Side-chain swaps in a nanobody against a DUF6869 protein

The target is a DUF6869 domain-containing protein from the PVC group.

Target sequence, possibly a single domain: MENANQIKKVSTLVDAWFAGEHTMFDSCTEEPEIAWQAILEISQRDLTDEQRALLAGGPLETLLSWHGGSFIDRVVDEAKRSPRFRHLLGGVWRQDMPEEIWERIIKLRKDVW

Starting nanobody, numbered sequentially along the chain: QVQLVESGGGLVQAGGSLRLSCAVSGRTFSIKESGWFRQAPGKEREFVATIFTGDGTTLYADSVKGRFTISRDTAKNMVFLQMNSLKIEDTALYYCAVSHYNVRLYYRQAKFYNYWGQGTQVTVSS

The predicted pose of the binder on its target:
């Protein structure tokens, strides 16, 4: 499989994001599987409150806005597995999400911040 | 990339009104906040107003609340700042700014806005 190429693409996005580059949004819309893996990786690192807010209200929200139907089950599973990821959802807002996607997110999250 | 061009600045008497416009172009589908900042000579850039694209919520600095109104025309990718009851203290270079991030706790902080215009001068005379 081409996993080495995907791993490199994910690593590049993660590095760019920590360097302060705003490049992940194209991937959230056009390469959502790569973006999802980057969001997961970033979510597991030691984030400042500001970095967490940016991850939630930027890439994660954009991924769910554009591809919510494809990712909502995985978001639910990760939130149940990871209290850190569940907390992250508190910074996600509806935007243009379909009602059914948004309802699943608000039932999962505990604290809105 | 996103490009912003402000217009509508000028000289106006205290108590007067002025309307600023910001034309936003480029990859605009990912913009979540649009706002206005200003910078007077010798002072730090300060927050004026912002509007969230998702639900249209508007937020204002205390110093302009009740006098300024931010709005947008989604079809035209325009952001506006209606400034009424202008004071000499409103004299500044006004910048339009937009963000890819929806961060309700940090909307006042310039560092959370990704793209900036070059600014339009507003001068309020006595």
């Amino acid at each position: 499989m081409e996993n080495a190429n995907q791993i490199k693409k994910v690593s590049t996005l993660v590095d760019a994001w920590f360097a302060g580059e705003h490049t992940m949004f194209d991937s959230c819309t056009e390469e959502p599987e790569i973006a999802w893996q980057a969001i997961l990786e970033i979510s597991q690192r030691d984030l400042t409150d500001e970095q967490r807010a940016l991850l939630a209200g930027g890439p994660l929200e954009t991924l769910l806005s554009w591809h919510g139907g494809s990712f909502i089950d995985r978001v639910v599973d990760e939130a149940k597995r990871s209290p850190r990821f569940r907390h992250l959802l508190g910074g996600v807002w509806r935007q243009d999400m379909p009602e059914e996607i948004w309802e699943r997110i608000i039932k999962l999250r505990k604290d809105v911040w | 990339q996103v490009q912003l061009v402000e217009s509508g600045g000028g000289l106006v008497q205290a108590g007067g009104s002025l309307r600023l416009s910001c034309a936003v172009s480029g990859r605009t589908f990912s913009i979540k906040e649009s706002g206005w900042f200003r910078q007077a000579p010798g002072k730090e850039r300060e927050f004026v107003a912002t509007i969230f694209t998702g639900d249209g919520t508007t937020l204002y600095a205390d110093s302009v609340k009740g006098r300024f109104t931010i709005s947008r025309d989604t079809a035209k990718n325009m952001v506006f700042l209606q400034m009424n009851s202008l004071k000499i203290e409103d004299t500044a270079l006004y910048y339009c700014a937009v963000s890819h991030y929806n961060v309700r706790l940090y909307y006042r902080q310039a560092k959370f806005y990704n793209y900036w215009g070059q600014g339009t001068q507003v001068t309020v005379s006595s």

All structures and outcomes here come from computer predictions, and none has been measured.

The first candidate swaps G to R at position 54 in the binder's CDR2, where glycine only grazes target Q95. How does it compare with the starting design, the initial reference?

Result: Predicted binding is much weaker, and the model finds no convincing way to dock the binder. A long, charged side chain may not fit here, or the loop may need glycine's flexibility.

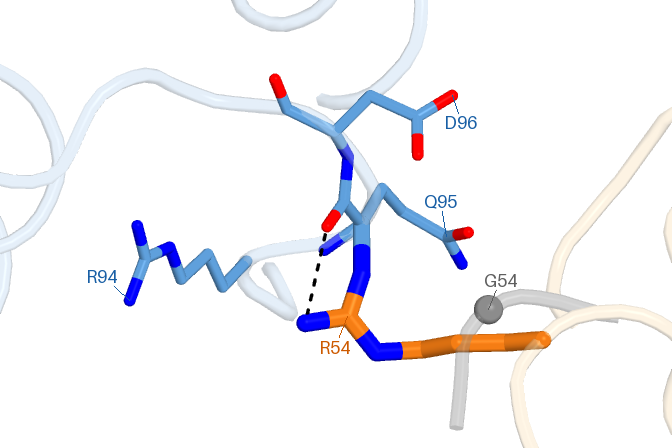
G to R at position 54 near target R94, Q95 and D96, with the old side chain gray, the new one orange and target residues blue. Only one of the repeated predictions is pictured each time, with dashes for its possible hydrogen bonds; the text follows the consensus of the predictions, so the two can differ.

Binder N114, in CDR3, hydrogen bonds to target H22. What follows from N to A at position 114?

Result: The candidate ranks worse. Alanine touches H22 but cannot hydrogen bond through its side chain, and binder Y101 also loses hold of that histidine. New contacts elsewhere, including binder Q109 with target E50, apparently do not compensate.

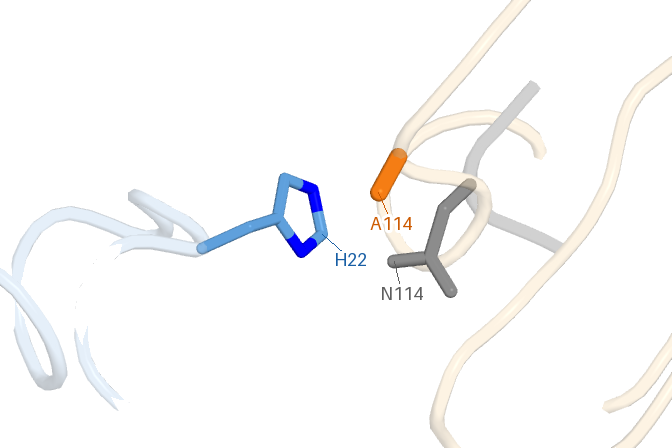
N to A at position 114, with target H22.

Binder H100, also in CDR3, rests against target F25. What does H to L at position 100 do?

Result: Predicted binding is stronger, and this candidate becomes the reference. Leucine packs against both F25 and H22 of the target. A nonpolar side chain probably suits these ring faces better than polar histidine.

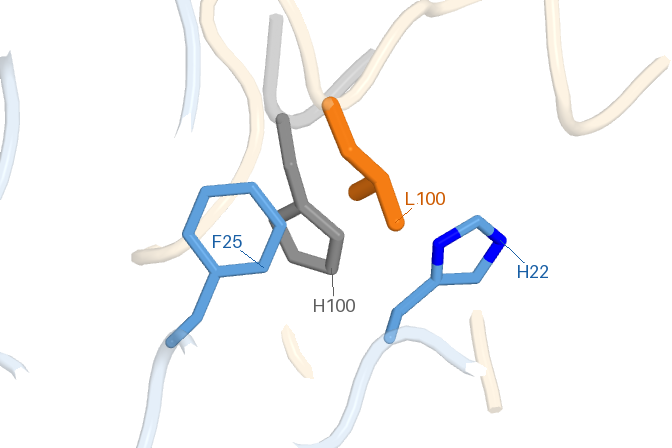
H to L at position 100, with target H22 and F25.

In CDR3, binder Y106 lies against target E50 and A53. How does Y to R at position 106 fare?

Result: The candidate is far less likely to bind, by the model, and has no reliable bound arrangement. Although arginine could in principle pair with E50, the site seems to need the flat ring more than a positive charge.

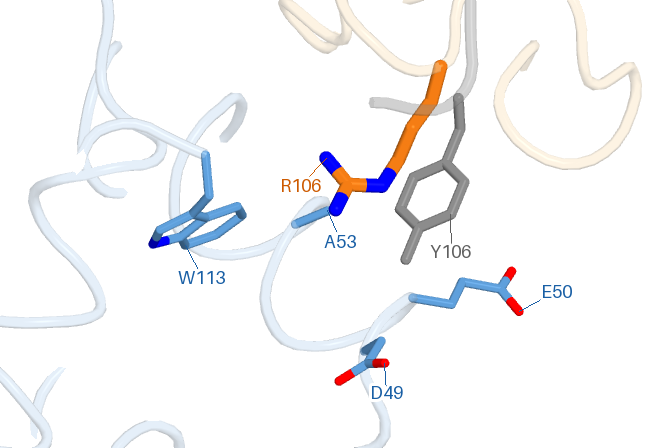
Y to R at position 106, with target D49, E50, A53 and W113.

Binder S30 in CDR1 has no lasting contact with the target, and T53 in CDR2 just brushes target Q95. What comes of S to F at position 30 together with T to Y at position 53?

Result: The pair ranks better, and both swaps enter the reference. F30 settles against target F25, D26, T29 and T62, while Y53 still only brushes Q95. Binder K32 now rests against target E61, giving up its salt bridge there and its hydrogen bonds to the backbone of target G57 and G58. The surface covered by F30 is a plausible source of the gain, but neither swap is tested alone.

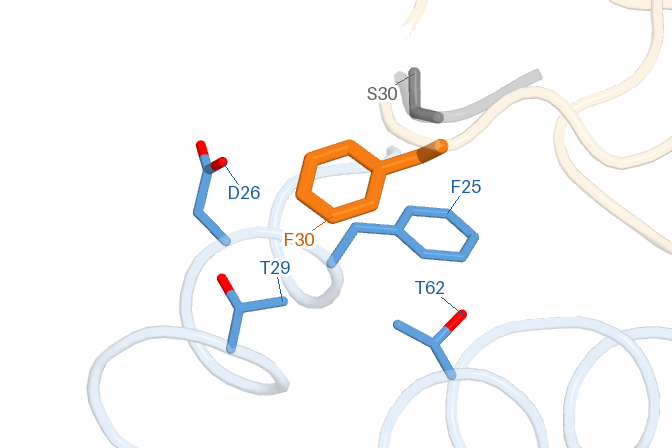
S to F at position 30, with target F25, D26, T29 and T62.

Binder N102 in CDR3 makes a backbone-to-backbone hydrogen bond with target G57, hydrogen bonds to target E61, and packs against both and against target W93. What is the effect of N to D at position 102?

Result: Predicted affinity is higher, so the reference takes on D102. Aspartate keeps the backbone bond and the packing, and hydrogen bonds to target Q95 in place of E61. The new bond may help, but the contacts do not fully explain the gain, since the swap also puts a negative charge near E61.

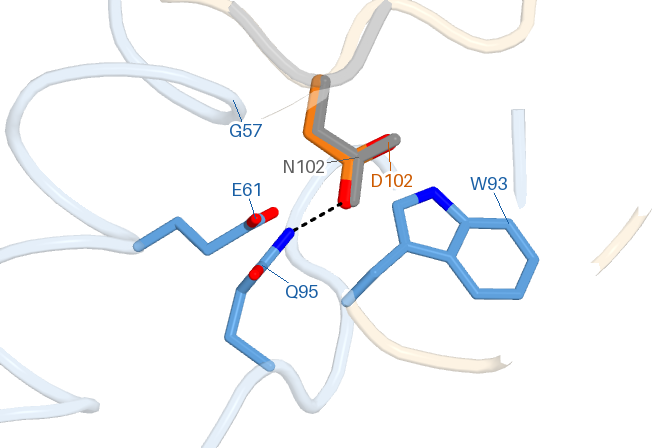
N to D at position 102, with target G57, E61, W93 and Q95.

The neighbouring binder residue, Y101, hydrogen bonds to target H22 and nestles among target H22, F25, L54 and G58. How does Y to E at position 101 compare?

Result: Predicted binding is weaker. Glutamate touches target F25, L54, G57 and G58 but loses H22 altogether. A carboxylate is probably a poor substitute for an aromatic ring in this largely nonpolar hollow.

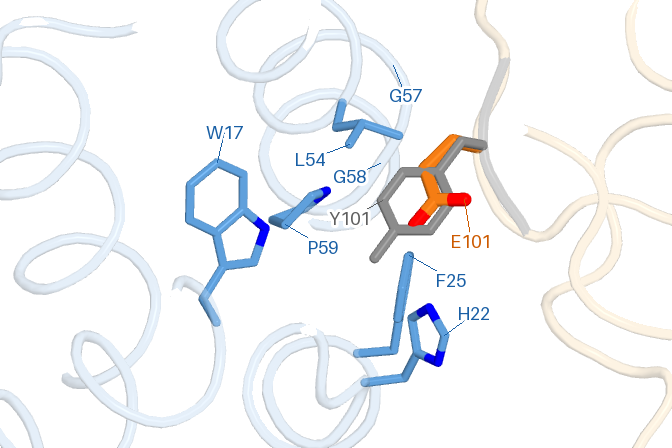
Y to E at position 101, with target H22, F25, L54 and G58.

Binder R104 in CDR3 leans on target W93. What happens with R to S at position 104?

Result: The swap is predicted to be very harmful, leaving the binder's placement uncertain. Arginine can lay its long chain and positive charge over a tryptophan ring, which little serine cannot imitate.

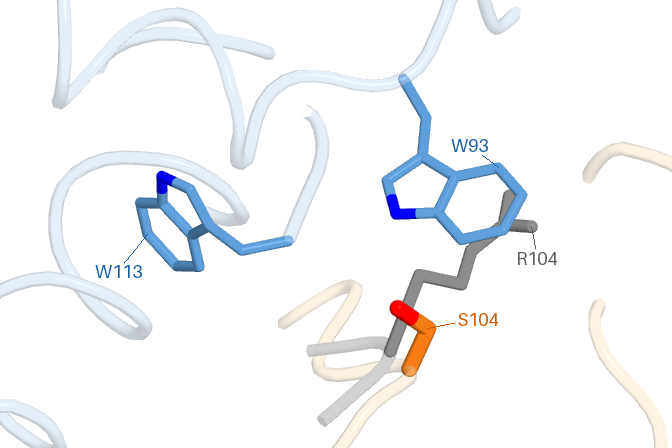
R to S at position 104, with target W93 and W113.

In CDR1, binder R27 forms a salt bridge with target D26. What does reversing the charge, R to D at position 27, do?

Result: The swap is predicted to be harmless, ranking about level with the reference, which stays as it is. D27 makes no consistent target contact, and binder K32 slips off target Q95. The salt bridge seems to contribute little, as is common for charge pairs exposed to water.

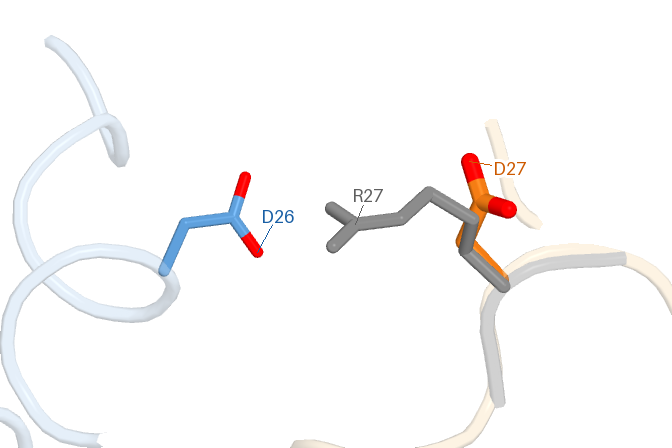
R to D at position 27, with target D26.

Binder G54 still sits at the fringe of target Q95. How does G to Q at position 54 turn out?

Result: This candidate is less likely to bind, by the model. Glutamine packs against Q95, while binder K32 loses that contact and binder Y101 picks up target P59. With arginine also disfavored, position 54 appears to prefer glycine's small size or backbone freedom.

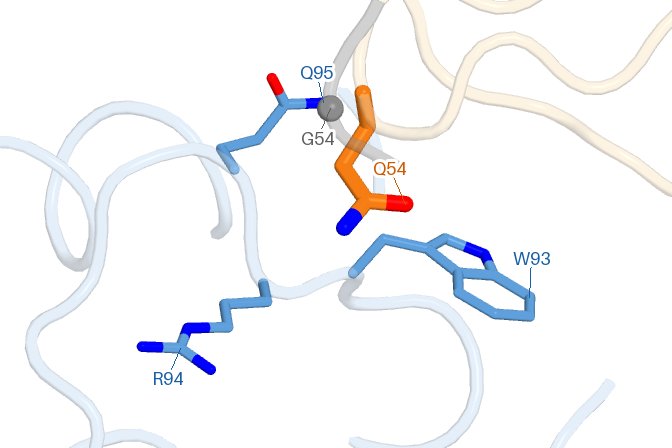
G to Q at position 54, with target W93, R94 and Q95.

Binder D102 touches target G57, E61, W93 and Q95, and binder F112 in CDR3 packs against target E50 and L54. What follows from D to E at position 102 plus F to W at position 112?

Result: Predicted affinity is much lower. E102 keeps the hydrogen bonds but no longer packs against G57, and W112 has the same partners as phenylalanine. Binder K32 trades its packing for polar bonds to target G58 and E61. Either larger side chain could strain a close fit, and their effects cannot be separated.

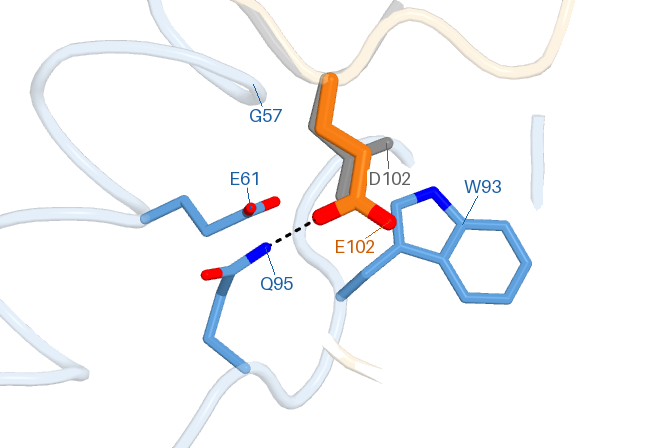
D to E at position 102, with target G57, E61, W93 and Q95.

Binder Y106 covers target E50 and A53. What is the effect of Y to G at position 106?

Result: The candidate ranks far worse. Glycine has no stable hold on the target, and binder V103 loses target L54, although binder K32 regains its original polar bonds. Taken with the arginine result, this suggests that the ring both covers the target helix and steadies CDR3.

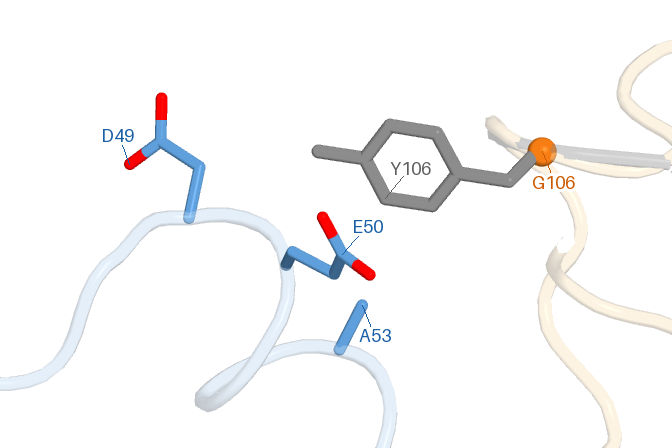
Y to G at position 106, with target D49, E50 and A53.

In CDR3, binder V103 packs against target A53 and L54, and binder F112 against target E50 and L54. How does V to F at position 103 with F to I at position 112 fare?

Result: Predicted binding is far weaker, and no trustworthy complex emerges. Both positions stay hydrophobic, so shape is the likely problem. F103 may crowd the helix or I112 may leave a gap, but the pair does not reveal which.

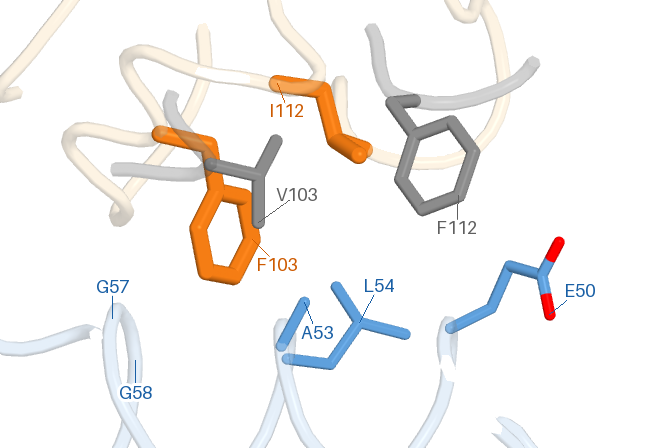
V to F at position 103 and F to I at position 112, with target E50, A53 and L54.

Binder D102 hydrogen bonds to target G57 and Q95, while binder L105 in CDR3 rests on target W113. What comes of D to N at position 102 alongside L to N at position 105?

Result: The combination ranks worse. N102 bonds to target E61 again instead of Q95, and N105 replaces packing on W113 with a hydrogen bond to its backbone. Undoing the earlier favorable swap at 102 could account for the drop, so the cost of losing leucine is uncertain.

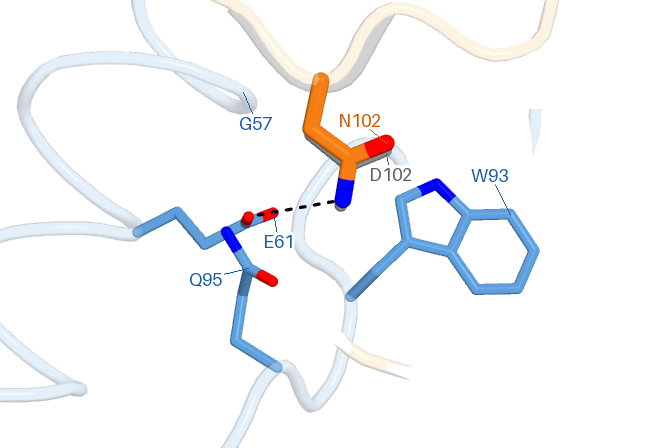
D to N at position 102, with target G57, E61, W93 and Q95.

Binder Y101 hydrogen bonds to target H22 and also touches target F25, L54 and G58. What does Y to W at position 101 do?

Result: By the model, the candidate is much less likely to bind. Tryptophan bonds to the backbone of H22 and touches target H22, T23 and L54, but loses F25 and G58. Binder F30 shifts from target D26 and T62 toward W66. The larger ring probably cannot sit where tyrosine does, so being aromatic is not enough.

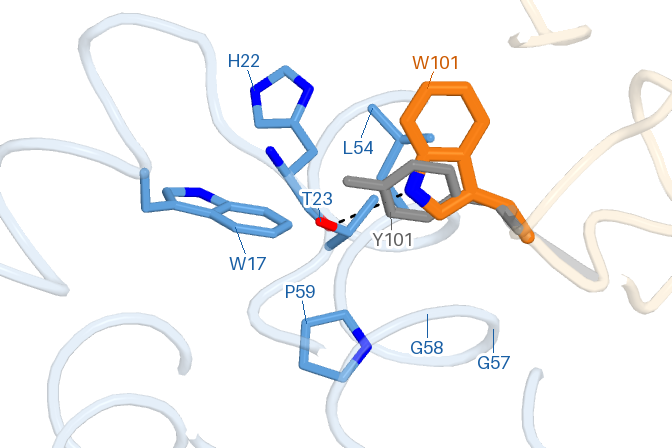
Y to W at position 101, with target H22, T23, L54 and G58.

Binder F29 in CDR1 lies against target W66, and binder R104 against target W93. How does F to W at position 29 with R to P at position 104 compare?

Result: The pair is predicted to be very harmful. Both new residues keep their tryptophan partners, but binder F30 loses target T62 and binder K32 loses target Q95. Proline removes the charge and may distort CDR3, though a contribution from W29 cannot be excluded.

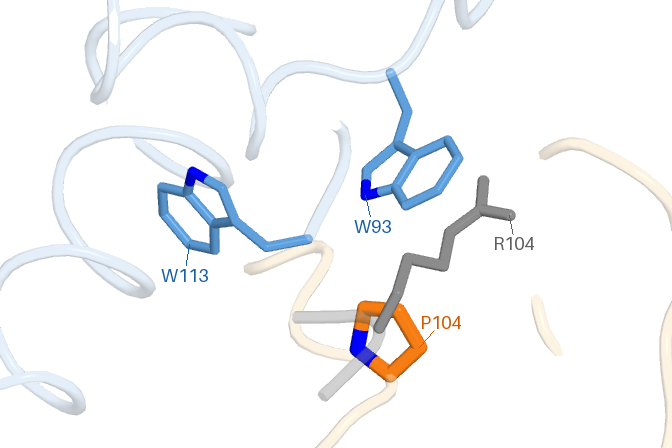
R to P at position 104, with target W93 and W113.

Binder R104 packs against the ring of target W93. What happens with R to F at position 104?

Result: Predicted affinity is much lower. Phenylalanine finds no steady partner on the target, and binder K32 leaves target Q95 while recovering its original polar bonds. Every replacement tried at 104 lacks arginine's positive charge and flexible reach, so one or both probably matter.

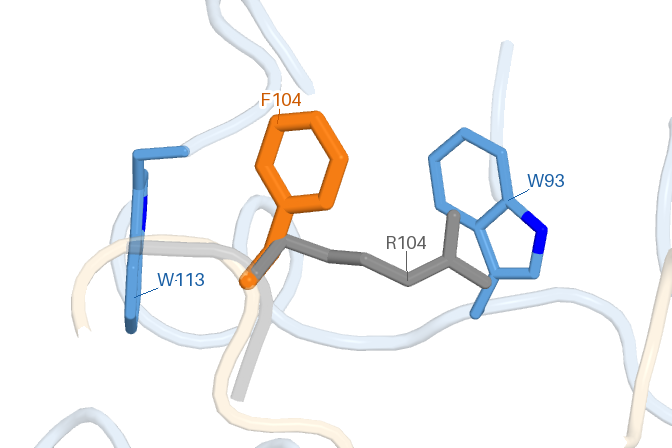
R to F at position 104, with target W93 and W113.

The best design overall carries S to F at position 30, T to Y at position 53, H to L at position 100 and N to D at position 102. It ranks far better than the start, and its interface is predicted with confidence.

Final sequence: QVQLVESGGGLVQAGGSLRLSCAVSGRTFFIKESGWFRQAPGKEREFVATIFYGDGTTLYADSVKGRFTISRDTAKNMVFLQMNSLKIEDTALYYCAVSLYDVRLYYRQAKFYNYWGQGTQVTVSS

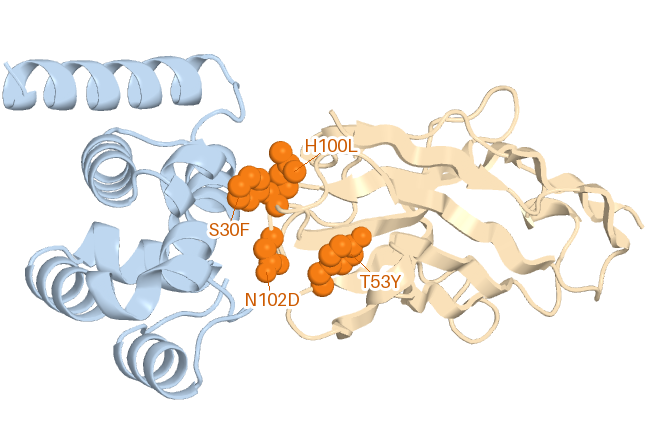
The whole final complex, with the target pale blue, the binder pale orange and the side chains that differ from the start as orange spheres.

For this target, the predictions favor a closely fitted CDR3. Around target H22, F25 and L54, they favor nonpolar leucine at binder position 100, tyrosine at 101 and a hydrogen-bonding asparagine at 114. Near target G57 and Q95, aspartate is preferred to asparagine at binder position 102. Target W93 is best met by binder R104, and target E50 and A53 by the ring of binder Y106. Binder V103, L105 and F112 supply hydrophobic packing worth keeping, although they are changed only in pairs of swaps. Outside CDR3, the predictions favor binder F30 over the patch around target F25 and T62, introduced together with Y53, and glycine at binder position 54, while the salt bridge from binder R27 looks dispensable.

The changes to avoid, by the model, are long side chains at binder position 54, a negative charge or a larger ring at 101, and loss of the arginine at 104, the tyrosine at 106 or the hydrogen bond at 114.